Researcher: The target is a DUF4440 domain-containing protein from a Blastocatellia bacterium: MKSIFAAAALITVLSLCNLTDKLKPSANSNDRQTTTAEKENSEADREAVKNELMKLEKELTDASFAGDISVLARSIADDYVGTGADGSTQTKNQLLASTKPDKVTKSWTITDAQLVSLSKDSAVLTYVQTQLLRNGRTFRARITDTFVKRDGHWLIQAEQQTIMK

The starting binder is a nanobody, numbered sequentially along its chain: QVQLQESGGGLVQAGGSLRLSCAASGNLLLIFSMGWYRQAPGKEREFVASITDDGSTNYADSVKGRFTISRDNAKNTVYLQMNSLKPEDTAVYYCAVGKIRVFRWSRDYDYWGQGTQVTVSS

Predicted complex (target, then binder):
Amino acid sequence: MKSIFAAAALITVLSLCNLTDKLKPSANSNDRQTTTAEKENSEADREAVKNELMKLEKELTDASFAGDISVLARSIADDYVGTGADGSTQTKNQLLASTKPDKVTKSWTITDAQLVSLSKDSAVLTYVQTQLLRNGRTFRARITDTFVKRDGHWLIQAEQQTIMK
Amino acid sequence: QVQLQESGGGLVQAGGSLRLSCAASGNLLLIFSMGWYRQAPGKEREFVASITDDGSTNYADSVKGRFTISRDNAKNTVYLQMNSLKPEDTAVYYCAVGKIRVFRWSRDYDYWGQGTQVTVSS
Repeated sequence: MKSIFAAAALITVLSLCNLTDKLKPSANSNDRQTTTAEKENSEADREAVKNELMKLEKELTDASFAGDISVLARSIADDYVGTGADGSTQTKNQLLASTKPDKVTKSWTITDAQLVSLSKDSAVLTYVQTQLLRNGRTFRARITDTFVKRDGHWLIQAEQQTIMK
Repeated sequence: QVQLQESGGGLVQAGGSLRLSCAASGNLLLIFSMGWYRQAPGKEREFVASITDDGSTNYADSVKGRFTISRDNAKNTVYLQMNSLKPEDTAVYYCAVGKIRVFRWSRDYDYWGQGTQVTVSS
């Protein structure tokens, strides 16, 4: 069902085609109802993907604090790039090599999650992570994650953080 | 990256004092904590003292009351005043810096100096 868009209207512009007898007065009510139902289903599907990605984010954050390299290795894309708040970059191999049990963070929360974009095999999610440190201080960062879906699995392909006051 | 340079180590008689310094240079954005660790021959590196950017301090029990950590944020320098030194304090002392989550998925961003030897004779 491709691309009937264009030309039919233009050809009739030549205007003297006597094809009006062949034209059925087709109702477009199906198109309208189908579009409404597809839009509602698409919004439900979008919300389901957002929740799935947020669950993955929480799992990865827990694994990262635990120093669980195997969980990270399964869910971080091989072409991953992280961009730190100081402008430095990190590959997947560098990430895995530096992953150790965290001794600084007491607890964390995620708020203000937004699914910025969604396509068949990609998504962009942003949220605020707040960390409570063992010394009583809090830190907040805006995180933006780019996900790709490969072989039926969502992977993080890129991550940017910005420190908030 | 962060470069750390310790100084102030040396040989001192038991009961004496030393002051260690550690100057940080390089990419100093987001430094959260600075501190001191020590490692005696054949032992694991152990925590000595730390200070956060707001001045909060923490000490190992073995040094409380004898050691004082302080920080000069304008110079990006941390100091360890070591009083009433004991032979058991003999070790290589390492400066360490912790940054606030330079990368979200990397949880140990500690930067370390080369170490300075402290030897306390009996």

Where does it sit?

Modeller: Its CDR3 loop lies across the target's helices and strands, with binder R104 pairing with target E57, D145 and E159. CDR1 touches target D86 and F139, and CDR2 reaches target R137. All structures and binding effects here are computed, not measured.

Researcher: Is the binder weaker or stronger with R101K?

Modeller: Weaker, by prediction. Binder R101 forms a salt bridge with target D102. Lysine keeps the charge with a shorter reach, but the mutant cannot be placed reliably, so the cause is unclear. The start remains the working design.

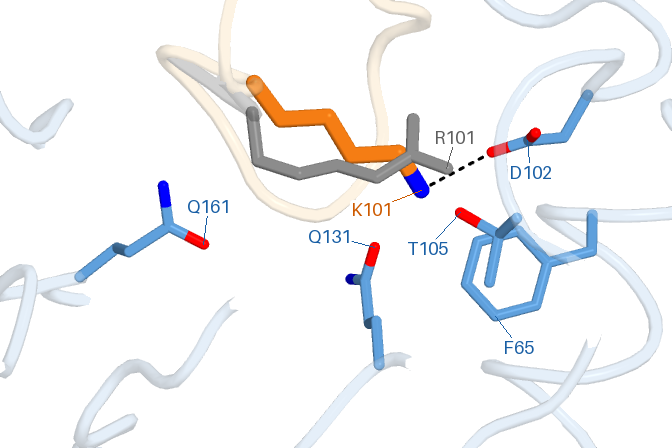
R101K with target F65, D102 and Q161, showing the old side chain in gray, the new in orange and target residues in blue. Only one of the repeated predictions is pictured each time, with dashes for its possible hydrogen bonds; some don't hold up in repeat predictions, and the text doesn't count them.

Researcher: What do R101K, F103L and R107P together do to binding?

Modeller: Improvement, as modelled, and the pose shifts. Binder F103 lay along target G82 to G84 and S88 to Q90, whereas L103 nestles against target T61, Y127, Q129 and I143. Binder K101 gives up the salt bridge, hydrogen-bonds to target S64 and leans on target F65. Binder P107 only grazes target S98. No swap earns sole credit, and all three enter the working design.

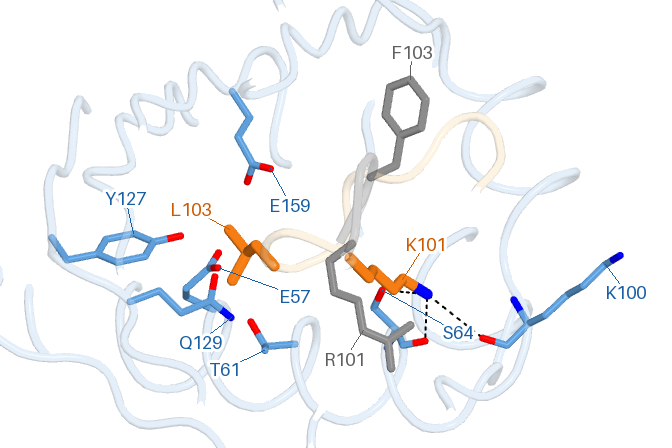
F103L and R101K with target T61, S64, Y127 and Q129, the old binder overlaid on the new pose.

Researcher: What happens to binding with W105H?

Modeller: It likely goes up. Tryptophan rests on the target strands around G84 and Q90. Histidine stays there and adds hydrogen bonds to target G84, S88 and Q90, suggesting that a smaller polar ring suits this backbone-rich, polar patch. The swap is kept.

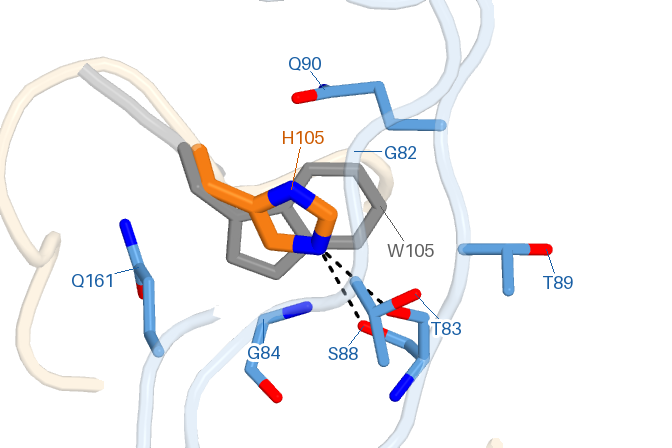
W105H with target G84, S88, T89 and Q90.

Researcher: Would P107R make the complex more or less stable?

Modeller: Much less stable, the prediction says. Binder P107 hardly meets the target, yet restoring arginine leaves no dependable pose. Proline restricts the backbone, so it may hold CDR3 in its new arrangement. It stays.

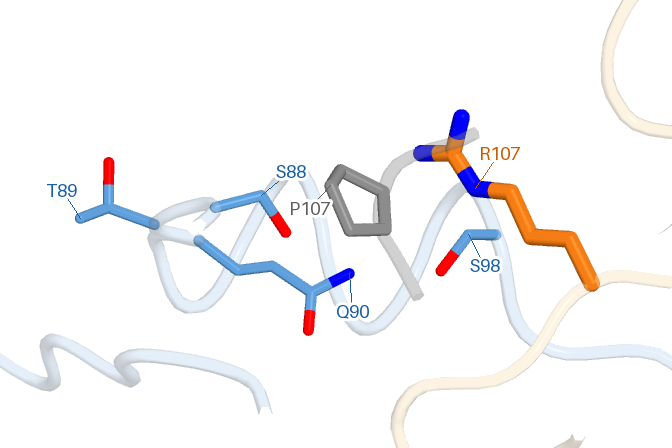
P107R overlaid on the earlier design's pose, with target S88, T89, Q90 and S98.

Researcher: Would a mutant with F32Y and D54N be preferred over the working design?

Modeller: Yes, it is predicted to bind better. Binder Y32 keeps the ring against target V104 and L133 and adds a hydrogen bond to the backbone of target N135. Where binder D54 simply touched N135, N54 hydrogen-bonds to its backbone and side chain. Both swaps add hydrogen-bond donors, which may suit this loop, though their shares cannot be separated. Both carry forward.

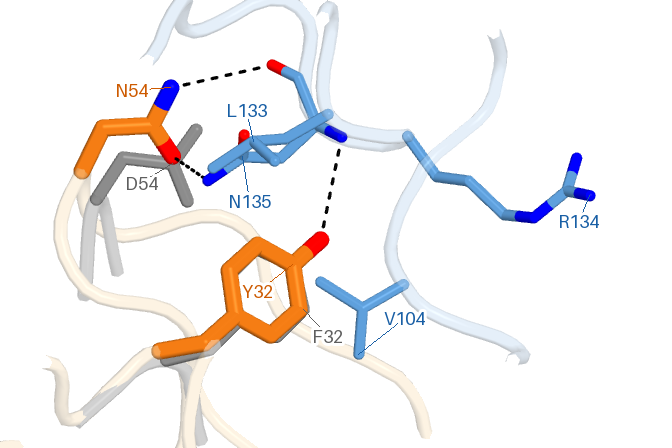
F32Y and D54N with target V104, L133, R134 and N135.

Researcher: Would L29S, N58K and G98L be a gain or a loss?

Modeller: A predicted loss. Binder L29 rests against target D86, which serine scarcely reaches. Binder K99 also loses its salt bridge to D86, and binder L30 leaves target A85 and D86. Binder L98 gains contact with target V104, while position 58 stays off the interface. Loosening around target D86 is a plausible cause, and none is kept.

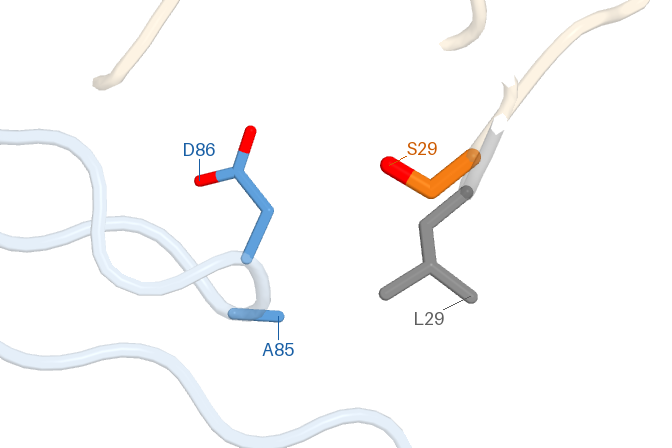
L29S with target A85 and D86.

Researcher: Weaker or stronger with Y32R, K101Y and L103I?

Modeller: Far weaker, as computed. The swaps remove the ring against target L133, the lysine bonded to target S64 and the leucine beside target Y127. With no trustworthy pose, the blame cannot be divided. The working design stands.

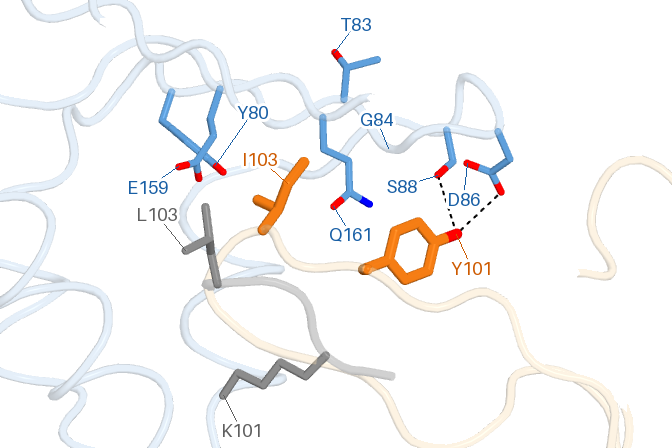
L103I and K101Y with target Y80, G84, E159 and Q161.

Researcher: How would you sum up binding with D53E and L103F?

Modeller: A predicted decline. Binder E53 retains aspartate's hydrogen bond to target N135 and salt bridge with target R137. Binder F103 leaves target I143 and reaches target F65, W108 and I110. The larger ring may fit less comfortably, but the contacts show no clear cause. Neither swap is adopted.

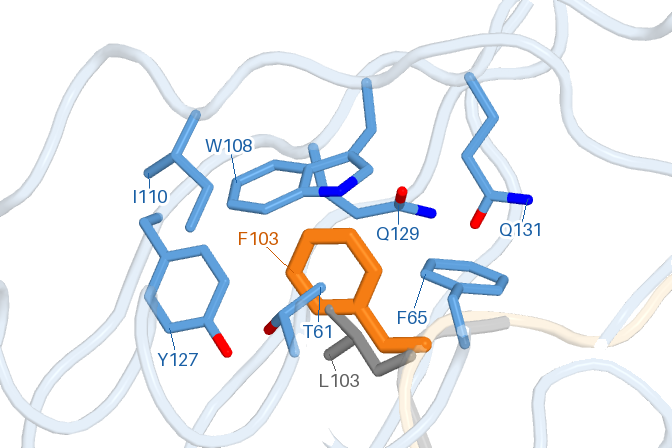
L103F with target T61, F65, W108, I110 and Y127.

Researcher: What becomes of binding with L103F, R104G and H105F?

Modeller: It likely drops sharply. Glycine forfeits binder R104's salt bridges with target E57 and E159, and binder F105 cannot make histidine's hydrogen bonds to target S88. Binder F103 moves away from target Y127 and Q129. Losing neighbouring polar anchors probably unsettles the loop, and the mutant is set aside.

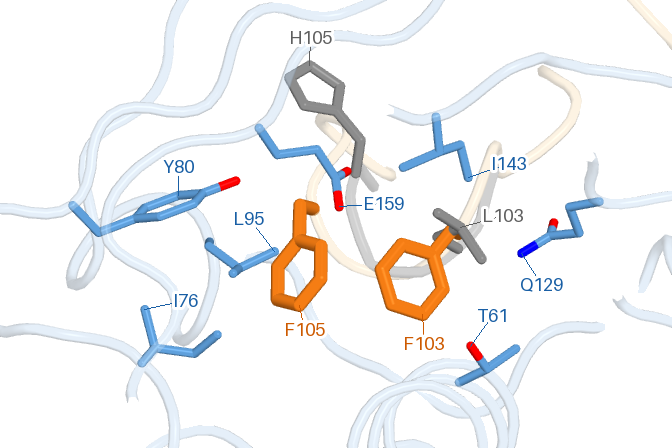
L103F and H105F with target T61, Y80, L95 and E159.

Researcher: With L30V, D53N and S106T, is the complex more or less stable?

Modeller: It is expected to be far less stable. Valine shortens a side chain that touches target F139 and I163, asparagine removes the charge facing target R137, and threonine adds a branch near target Q90. Any of these could matter, but no convincing pose emerges. None carries forward.

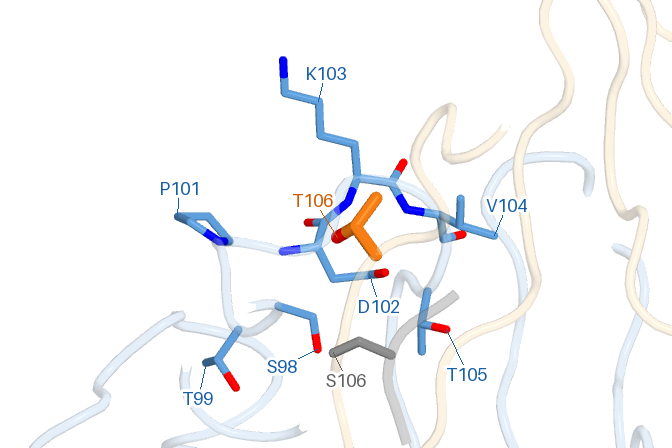
S106T overlaid on the earlier design's pose, with target S98, T99 and D102.

Researcher: Would N27Q with S106R be preferred for engaging the target?

Modeller: No, the working design is predicted to bind better and stays. Binder Q27 touches target D86 without asparagine's hydrogen bond to its backbone. Binder R106 keeps the main-chain bond to target Q90, but binder L30 slips off target A85 and D86, and binder L103 loses its bond to target Q131. The longer side chains may nudge both loops.

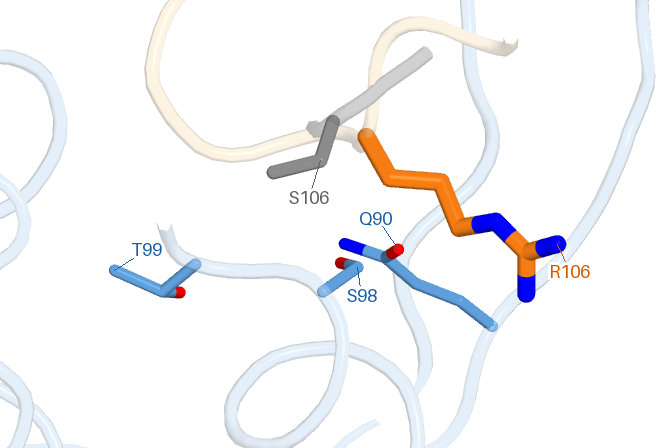
S106R with target Q90, S98 and T99.

Researcher: Is N58K alone a gain or a loss?

Modeller: Neither, with predicted binding about the same. Neither side chain makes lasting contact with the target, which suggests that the earlier loss came from L29S, G98L or both. The working design keeps N58.

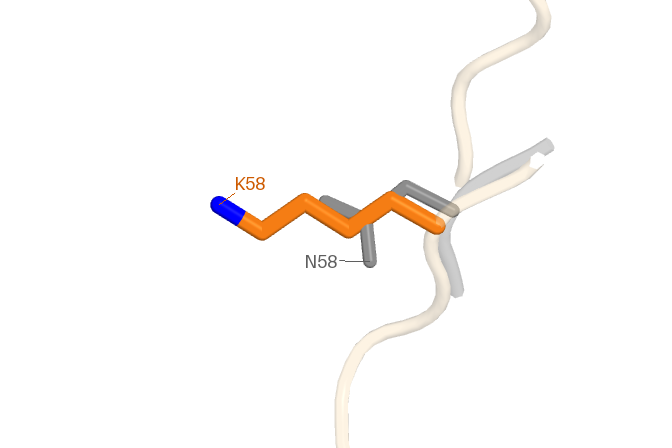
N58K, with no target residue near enough to draw.

Researcher: Do T52E, K101R and H105W make binding weaker or stronger?

Modeller: Weaker, as modelled. Binder E52 loses threonine's hydrogen bond to target N135, and binder Y32 and N54 lose bonds there too. Binder R101 still touches target F65 but no longer bonds to target S64, while binder W105 touches target Q90 without bonding to target S88. These scattered polar losses probably add up, and all three swaps are dropped.

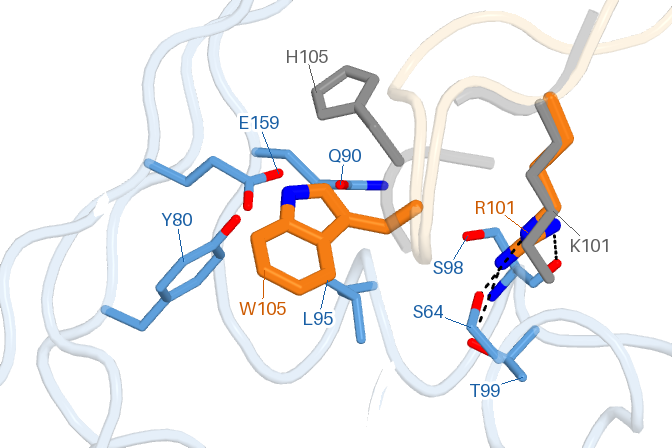
H105W and K101R with target S64, Y80, Q90 and L95.

Researcher: Briefly, what is the consequence of T52F with N54D?

Modeller: A steep decline in predicted binding. Binder T52 and N54 both hydrogen-bond to target N135, whereas phenylalanine makes no steady contact and aspartate only brushes it. This loop seems to favor small, neutral polar partners at these positions, so both stay as they were.

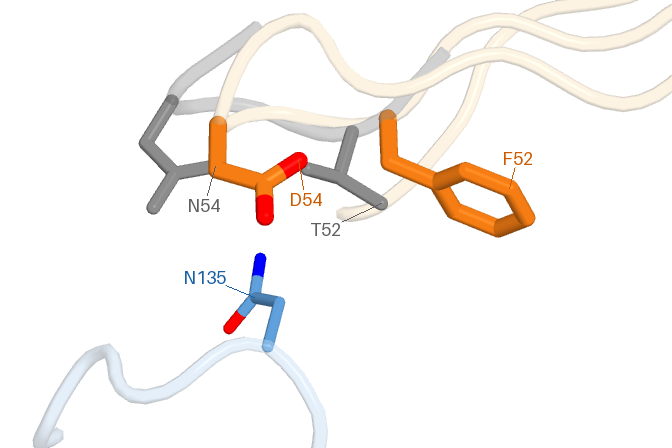
N54D and T52F with target N135.

Researcher: What happens to binding with L103F by itself?

Modeller: It likely goes down. The ring again trades target I143 for target F65, W108 and I110, and binder R104 gains a salt bridge with target D145. Those additions do not explain a loss, though leucine may simply fit better. This swap could account for the earlier decline alongside D53E. Leucine stays.

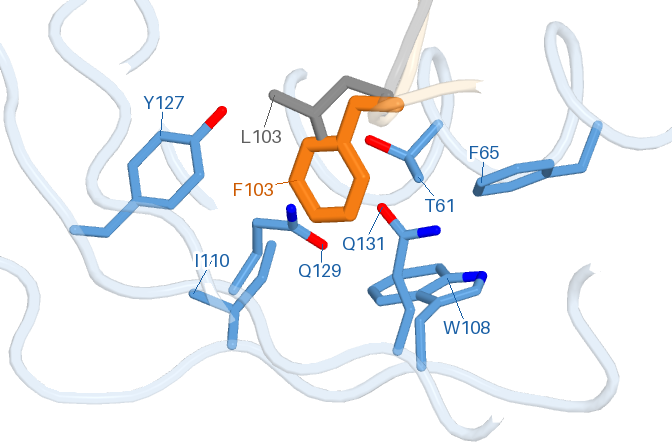
L103F with target F65, W108, I110, Q129 and Q131.

Researcher: Would R104Q leave the complex more or less stable?

Modeller: Less stable, by prediction. Binder R104 pairs with target E57 and E159 and hydrogen-bonds to target T61. Glutamine touches E159 and makes a backbone bond to target Y80, but cannot form salt bridges. This acidic patch appears to need a positive charge, so arginine is retained.

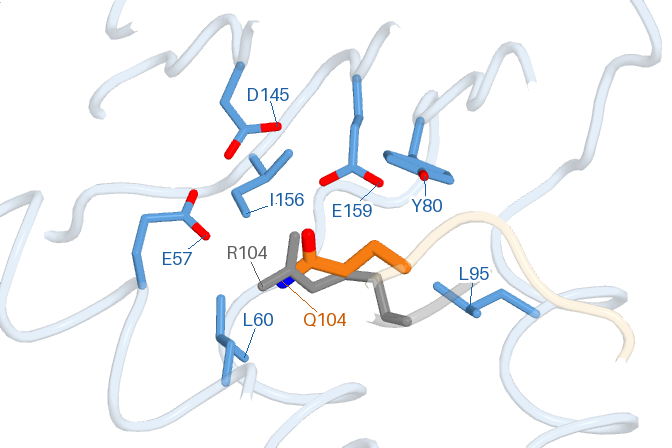
R104Q with target E57, Y80, D145 and E159.

Researcher: Which design is best overall?

Modeller: The one carrying F32Y, D54N, R101K, F103L, W105H and R107P: QVQLQESGGGLVQAGGSLRLSCAASGNLLLIYSMGWYRQAPGKEREFVASITDNGSTNYADSVKGRFTISRDNAKNTVYLQMNSLKPEDTAVYYCAVGKIKVLRHSPDYDYWGQGTQVTVSS

It is predicted to bind far better than the start, with moderate confidence in its modelled interface.

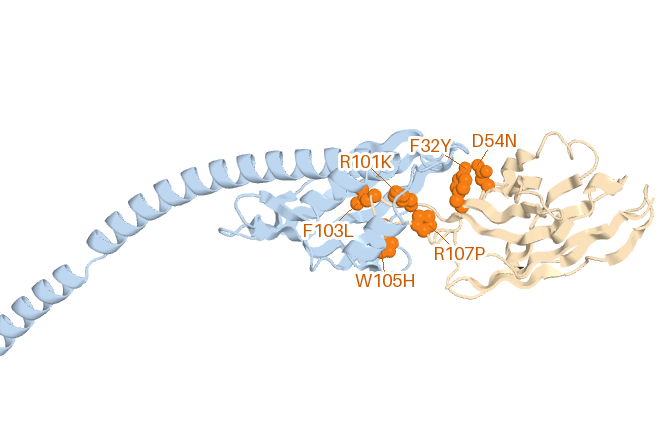
The final complex, with the target pale blue, the binder pale orange and side chains that differ from the start as orange spheres.

Researcher: What does this target want from a binder?

Modeller: In CDR3, the predictions favor leucine at 103 against target Y127 and I143, arginine at 104 for target E57 and E159, histidine at 105 for target S88, and proline at 107, probably for loop shape. Single swaps support each. Binder K101, beside target S64, is favored only in combination.

Grouped swaps suggest that binder Y32, T52 and N54 should hydrogen-bond around target N135, with an acidic residue at 53 facing target R137. They also favor keeping binder N27, L29, L30 and K99 against target D86.

In this pose, the predictions argue against larger rings at binder 103 or 105, removing the charge at 104, restoring arginine at 107, or combining bulk at 52 with a negative charge at 54.